# Mutating a nanobody against a head-to-tail connector complex protein

Target, a head-to-tail connector complex protein: MSLDPMTSVVPFLRGQSDIPTGSVVGDMNDREVGDTTVYVYVEDGYRFLRDVGDRIYVSYEVYSLDRGEAVNLSLVVRKHLLEGFRDVSLGDLYFLDSHDEEYPNYEPDASSREHVYCGVVSLYCVEN

Starting nanobody, with residues numbered sequentially along the chain: QVQLVESGGGLVQAGGSLRLSCAASGRIFSSRKMGWFRQAPGKEREFVAAIARFTGSTYYADSVKGRFTISRDNAKNTVYLQMNSLKPEDTAVYYCAAAKRGSSGLTPSDYLYWGQGTQVTVSS

Predicted complex (target, then binder):
Amino acid sequence: MSLDPMTSVVPFLRGQSDIPTGSVVGDMNDREVGDTTVYVYVEDGYRFLRDVGDRIYVSYEVYSLDRGEAVNLSLVVRKHLLEGFRDVSLGDLYFLDSHDEEYPNYEPDASSREHVYCGVVSLYCVEN
Amino acid sequence: QVQLVESGGGLVQAGGSLRLSCAASGRIFSSRKMGWFRQAPGKEREFVAAIARFTGSTYYADSVKGRFTISRDNAKNTVYLQMNSLKPEDTAVYYCAAAKRGSSGLTPSDYLYWGQGTQVTVSS
Repeated sequence: MSLDPMTSVVPFLRGQSDIPTGSVVGDMNDREVGDTTVYVYVEDGYRFLRDVGDRIYVSYEVYSLDRGEAVNLSLVVRKHLLEGFRDVSLGDLYFLDSHDEEYPNYEPDASSREHVYCGVVSLYCVEN
Repeated sequence: QVQLVESGGGLVQAGGSLRLSCAASGRIFSSRKMGWFRQAPGKEREFVAAIARFTGSTYYADSVKGRFTISRDNAKNTVYLQMNSLKPEDTAVYYCAAAKRGSSGLTPSDYLYWGQGTQVTVSS
């Protein structure tokens, strides 16, 4: 079985009570405009690097029609990524540390009128 | 208005080398995977190379592997394409591009921003 860190990150975020139910996705395939969405993915495709236990870059993008919701939820997601992946086993991975790489930036989608905040956290992990 | 500006194209004999540069705006550059594409007359735009945002991992079309090297200089917001052992079939307009977020970056549809291109002509 391939060890994709999103198999740990997505379920962890879905379990947080301050993240809207059903909002966390690993792909945008079934998403509609207006859905409050937390989109998380591996920025650089580090699938190969996880065999050696290196750092991965996780991007999160938070979409909402309400700008205040988008920014506040992006900060909630950022908090969980920074606090929840230090010295912990989640699924088949052990997470050693996390670092803030890019504080959420405002990147609106003019065509859909969606507000979007994007940030990046790096996670350091090894196989359990 | 072009947010990516290519330079370094020109005429070179087969077996020669050229280095292409692409200057990008800092926000586009710092937030995106960067790539090079090329388009020969009468052909579709094709993937040449891409470089990852954080790790610097590189990807190449089979036709250029071992001859071309993509690199990025984050301090200068510049991506480069070093082209060695050039062949007449490398003749094309070369485009720098910045990827859509979350894309694989392997096809033209994965790219949101494009430069205007620079001509590379390889004579036999």

All structures and binding outcomes here are computed predictions, not measurements.

## Design 1

Q: Is Thr55Tyr + Ser57Ala predicted to be good or bad for binding?

A: Bad. In the binder's CDR2, Thr55 makes a backbone hydrogen bond with target Asp44 and rests against target Asp44, Tyr46 and Tyr57, while Ser57 has no lasting contact. The mutant cannot be placed reliably, and neither mutation can be blamed alone. The starting sequence remains the working design.

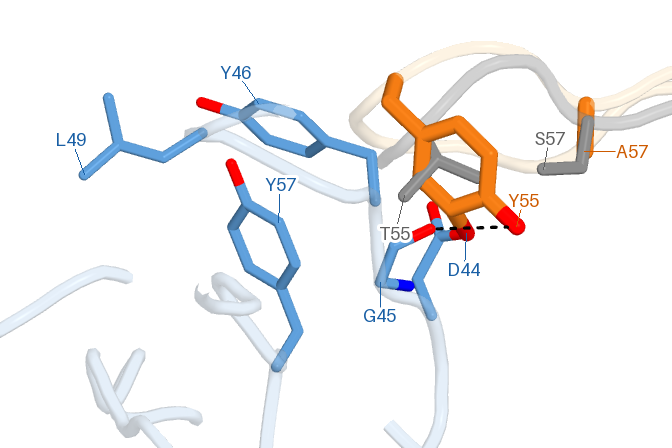
Thr55Tyr + Ser57Ala near target Asp44, Tyr46 and Tyr57, with old side chains gray, new ones orange and target residues blue. Each close-up shows one of several predicted models, with close polar atoms joined by dashes; the description keeps to bonds found in a majority of the models.

## Design 2

Q: Does Thr55Lys + Gly102Met make this nanobody a weaker binder?

A: Yes, it is predicted to be weaker, and its position is uncertain. Lysine brings a long, charged chain to the partly aromatic patch that Thr55 occupies. Methionine adds bulk in CDR3, where Gly102 only grazes target Tyr39 and Tyr41. Either could disturb the fit, and both are dropped.

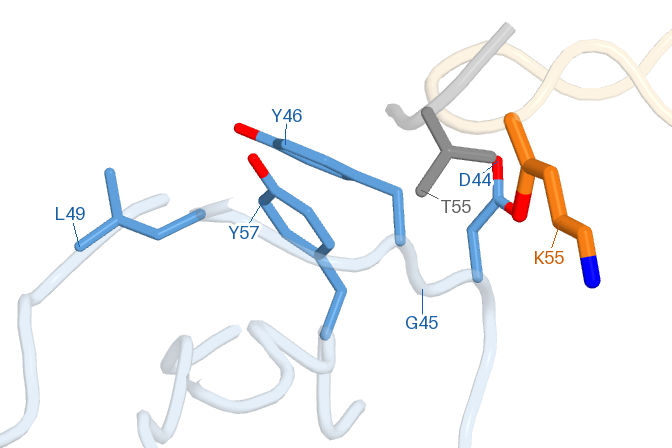
Thr55Lys beside target Asp44, Tyr46 and Tyr57.

## Design 3

Q: Would Arg53Gly be considered an affinity-maturing change?

A: No, it erodes predicted affinity. The binder's Arg53, in CDR2, forms salt bridges with target Glu43 and Glu102 and a backbone hydrogen bond with Asp44. Glycine removes the charge and loosens the loop, which probably explains why no dependable binding arrangement emerges. Arg53 stays.

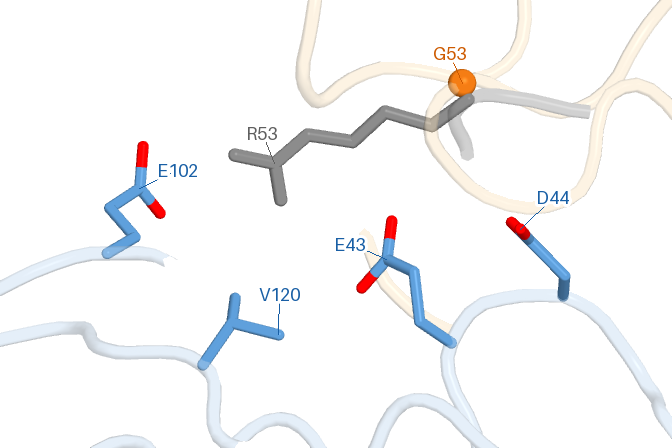
Arg53Gly laid onto the earlier pose, near target Glu43, Asp44 and Glu102.

## Design 4

Q: If Phe54Leu + Thr55Tyr + Ser104Thr were adopted, would it be worth keeping?

A: Yes, predicted binding improves, and this becomes the working design. Leu54 keeps phenylalanine's contacts with target Glu43, Tyr57 and Val120, and now leans on Asp44 instead of hydrogen bonding to it. Tyr55 retains threonine's contacts, offering a ring to the two target tyrosines. In CDR3, Thr104 reaches target Tyr41, which serine did not steadily touch.

The binder also shifts. Its Gly56 backbone and Ser57 gain hydrogen bonds to target Asp44, and its Gly102 backbone gains one to target Tyr39. Thr55Tyr also appeared in Design 1, so its companions evidently matter.

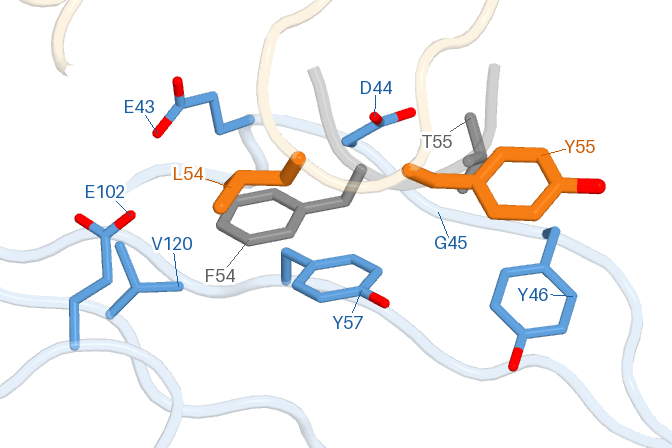
Phe54Leu and Thr55Tyr among target Glu43, Asp44, Tyr46, Tyr57 and Val120.

## Design 5

Q: Does Arg53Trp + Tyr55His give better affinity than the working design has?

A: No, predicted affinity is far poorer, with no trustworthy placement. Tryptophan cannot replace the salt bridges from the binder's Arg53 to target Glu43 and Glu102. Histidine offers a smaller, more polar ring to target Tyr46 and Tyr57. Both may contribute, and neither is kept.

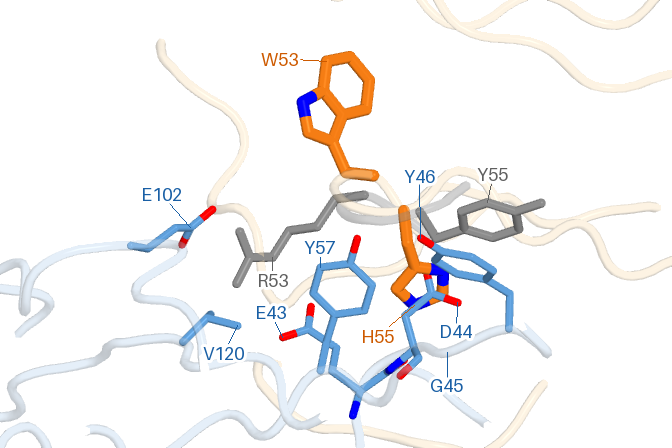
Arg53Trp + Tyr55His laid onto the earlier pose, near target Glu43, Tyr46, Tyr57 and Glu102.

## Design 6

Q: Does the Gly56Ser + Ser57Thr + Thr104Leu variant outperform the working design at binding?

A: No, it is predicted to underperform badly and is set aside. The binder's Gly56 and Ser57 both hydrogen bond to target Asp44, and larger residues may distort that turn. Leucine may also crowd target Tyr41, where Thr104 sits. With the mutant's position unresolved, these remain guesses.

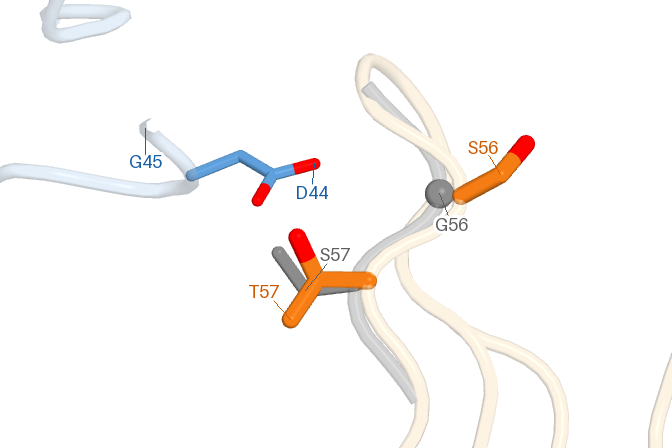
Gly56Ser and Ser57Thr laid onto the earlier pose, beside target Asp44 and Gly45.

## Design 7

Q: Is Tyr55Thr expected to be good or bad for binding?

A: Bad, and the docking becomes uncertain. This reversal isolates the binder's position 55. Threonine touched the same target residues in the starting design, but alongside Leu54 and Thr104 tyrosine does better, perhaps because its ring covers target Tyr46 and Tyr57 more fully. Tyr55 stays.

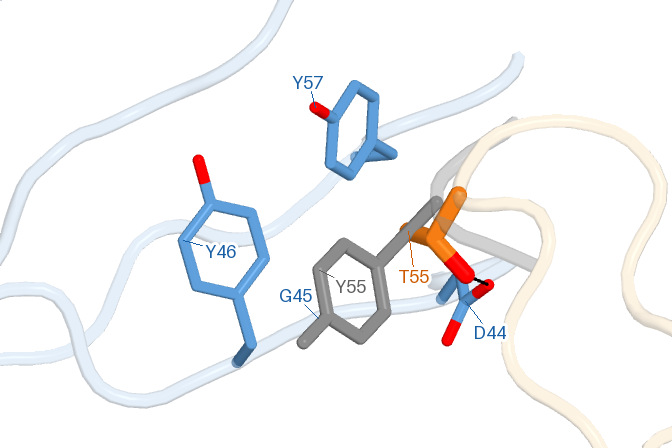
Tyr55Thr next to target Asp44, Tyr46 and Tyr57.

## Design 8

Q: Does Tyr55Met + Arg101Val + Gly102Lys make this nanobody a weaker binder?

A: Yes, much weaker by prediction, so it is discarded. In CDR3, Arg101 forms salt bridges with target Glu61 and Glu107, while the Gly102 backbone hydrogen bonds to target Tyr39 and Glu61. Valine removes a charge, lysine may crowd those backbone bonds, and methionine takes away CDR2's tyrosine ring. No credible complex emerges to separate these effects.

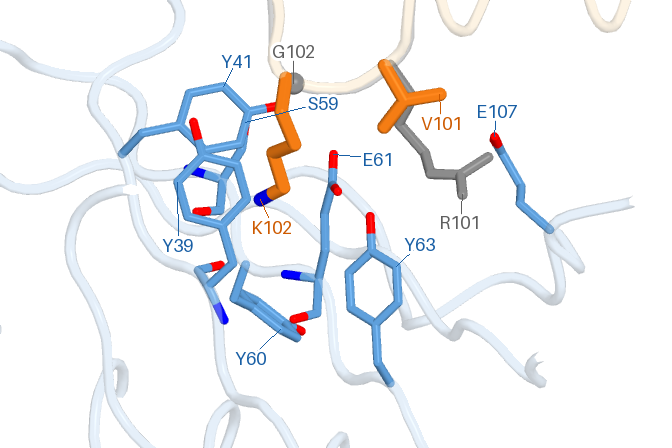
Arg101Val and Gly102Lys laid onto the earlier pose, near target Tyr39, Glu61 and Glu107.

## Design 9

Q: Would Arg101Asn be considered an affinity-maturing change?

A: No, predicted affinity falls steeply, and the binder finds no clear seat. Besides its salt bridges, the binder's Arg101 lies against target Cys118 and hydrogen bonds to the backbone of Glu107. Asparagine is polar but short and neutral, suggesting that this acidic site needs reach, positive charge or both. Arg101 stays.

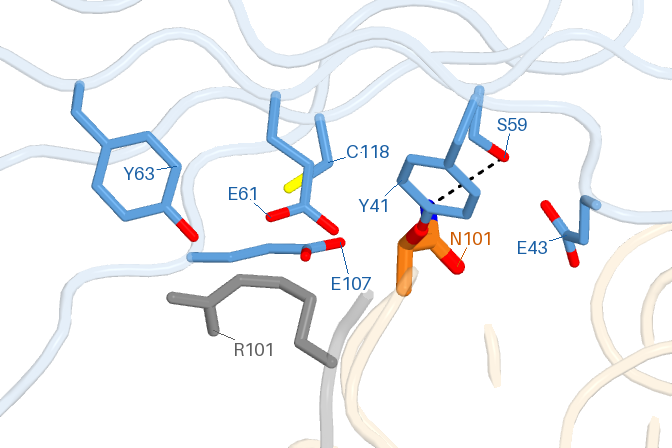
Arg101Asn near target Glu61, Glu107 and Cys118.

## Design 10

Q: If Ser31Gly + Arg53Lys + Gly102Asp were adopted, would it be worth keeping?

A: No, predicted binding declines sharply, leaving the geometry in doubt. The binder's Ser31, in CDR1, has no regular target contact. Lysine keeps the charge at 53 but may span target Glu43 and Glu102 less well than arginine's broad tip. Aspartate puts negative charge near target Glu61. Lysine's own effect therefore remains unknown.

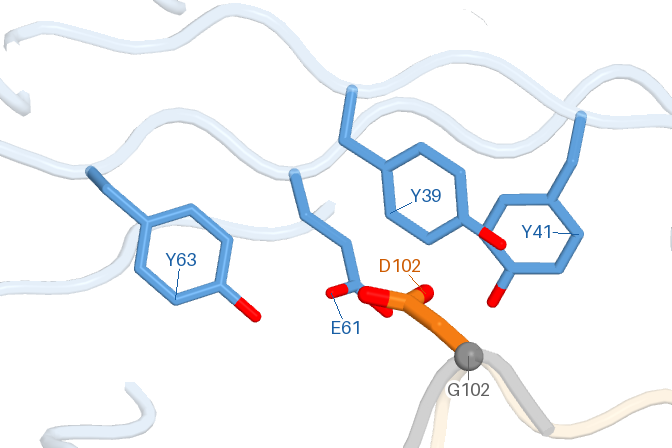
Gly102Asp laid onto the earlier pose, near target Tyr39, Tyr41 and Glu61.

## Design 11

Q: Does Arg32Ile + Arg53Leu + Gly102Asn give better affinity than the working design has?

A: No, computed affinity is much poorer, and all three are dropped. The binder's Arg32, in CDR1, holds no steady contact. Leucine forfeits Arg53's salt bridges, and asparagine adds a side chain where glycine's backbone meets target Tyr39 and Glu61. Those two are the likelier causes, though the mutant cannot be positioned with confidence.

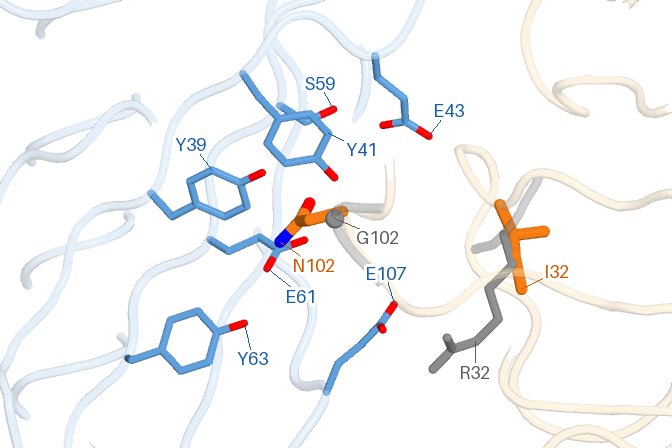
Arg32Ile and Gly102Asn laid onto the earlier pose, with target Tyr39, Tyr41 and Glu61.

## Design 12

Q: Does the Arg27Asn variant outperform the working design at binding?

A: Yes, it is predicted to outperform, and it becomes the working design. Neither arginine nor asparagine at this CDR1 position touches the target consistently, so direct contacts do not explain the gain. An indirect effect on loop shape is possible.

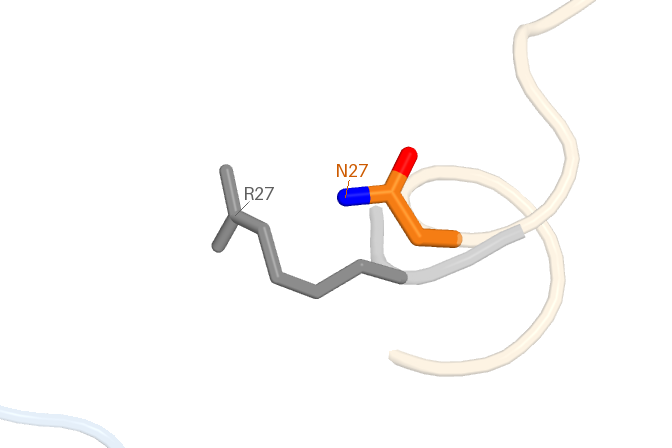
Arg27Asn, with no target residue close enough to be drawn.

## Design 13

Q: Is Tyr55Leu + Gly102Ile predicted to be good or bad for binding?

A: Very bad, and neither is kept. The binder's Tyr55 now rests on target Asp44 and Tyr46, and its Gly102 backbone hydrogen bonds to target Tyr39, Tyr41 and Glu61. Leucine lacks the ring, and branched isoleucine probably hinders so close an approach. No convincing pose remains.

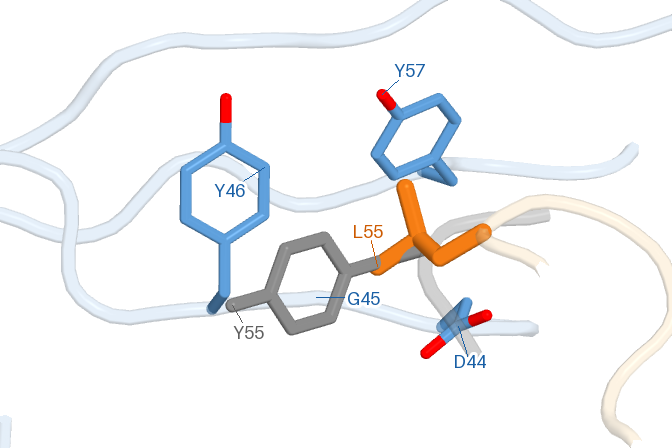
Tyr55Leu beside target Asp44, Tyr46 and Tyr57.

## Design 14

Q: Does Arg53Tyr + Ser57Gly make this nanobody a weaker binder?

A: Yes, it is modelled as far weaker, with no reliable placement, and is discarded. Tyrosine cannot form Arg53's salt bridges to target Glu43 and Glu102. Glycine removes the hydroxyl of the binder's Ser57, which hydrogen bonds to target Asp44 and the Gly45 backbone, and may also loosen the loop.

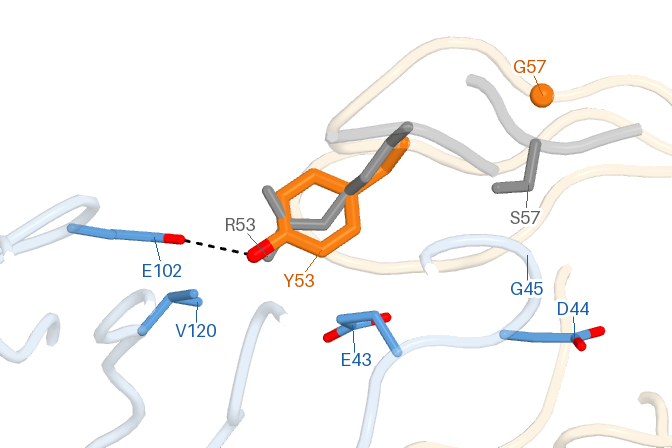
Arg53Tyr + Ser57Gly near target Glu43, Asp44, Gly45 and Glu102.

## Design 15

Q: Would Arg32Ser + Ser57Ala be considered an affinity-maturing change?

A: Yes, it matures predicted affinity and becomes the working design. The binder's position 32 still has no stable contact. Ala57 gives up serine's hydrogen bonds but meets target Asp44 through its backbone, so the hydroxyl appears dispensable here. The binder's Leu54 gains a backbone bond to Asp44, while its Gly102 loses the one to target Tyr41. Ser57Ala was also in Design 1, so the gain may depend on context or on Arg32Ser.

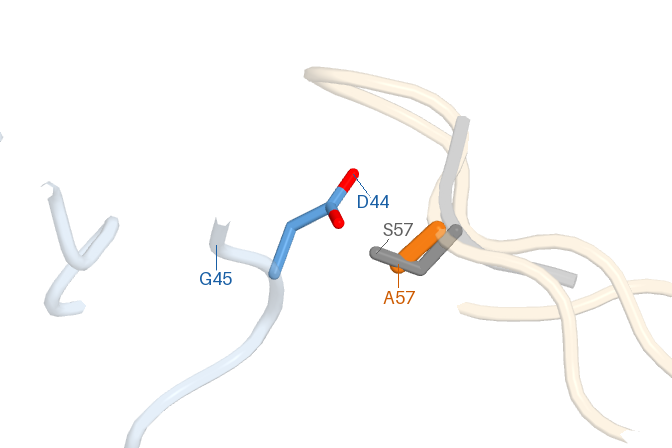
Ser57Ala beside target Asp44 and Gly45.

## Design 16

Q: If Ser31Asn + Ser103Ala were adopted, would it be worth keeping?

A: Yes, predicted binding improves, and both are carried forward. Neither the binder's position 31 in CDR1 nor its position 103 in CDR3 contacts the target steadily, before or after. The contacts leave this gain unexplained.

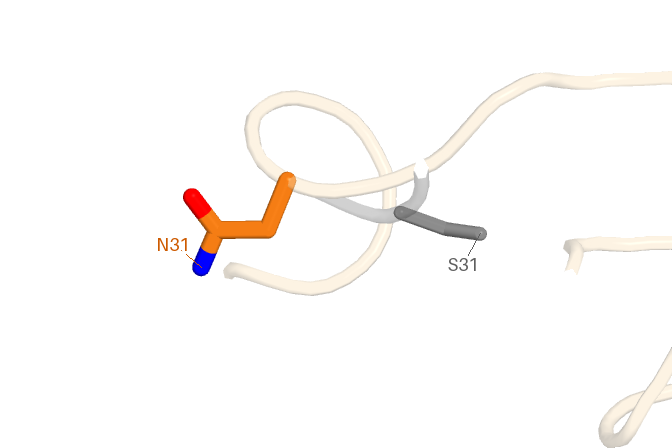
Ser31Asn, with no target residue near enough to be drawn.

## The final design

Design 16 is the best overall, with a confidently modelled interface and far better predicted binding than the start. It carries Arg27Asn + Ser31Asn + Arg32Ser + Phe54Leu + Thr55Tyr + Ser57Ala + Ser103Ala + Ser104Thr.

Final sequence: QVQLVESGGGLVQAGGSLRLSCAASGNIFSNSKMGWFRQAPGKEREFVAAIARLYGATYYADSVKGRFTISRDNAKNTVYLQMNSLKPEDTAVYYCAAAKRGATGLTPSDYLYWGQGTQVTVSS

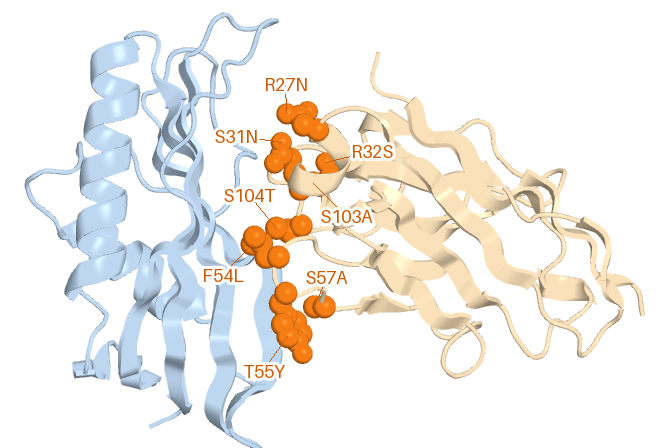
The whole final complex, with the target pale blue, the binder pale orange and side chains that differ from the start as orange spheres.

## What this target wants

The predictions favor two binder arginines on this largely acidic strand surface: Arg53 between target Glu43 and Glu102, and Arg101 against target Glu61 and Glu107. Replacing either alone lowers predicted binding.

They also favor a CDR2 turn that wraps target Asp44, with Ala52 against it and backbone hydrogen bonds from binder positions 54 to 57. That turn does best with hydrophobic Leu54 against target Tyr57 and Val120, aromatic Tyr55 against target Tyr46 and Tyr57, and small residues at 56 and 57. In CDR3, Gly102 lets the backbone reach target Tyr39 and Glu61, and Thr104 rests on target Tyr41.

The predictions argue against losing either arginine or the ring of Tyr55. They also discourage a side chain at binder position 102 or extra bulk at 56, 57 and 104, although those were tried only in combinations. Positions away from the interface, especially in CDR1, leave room for predicted gains that contacts alone do not explain.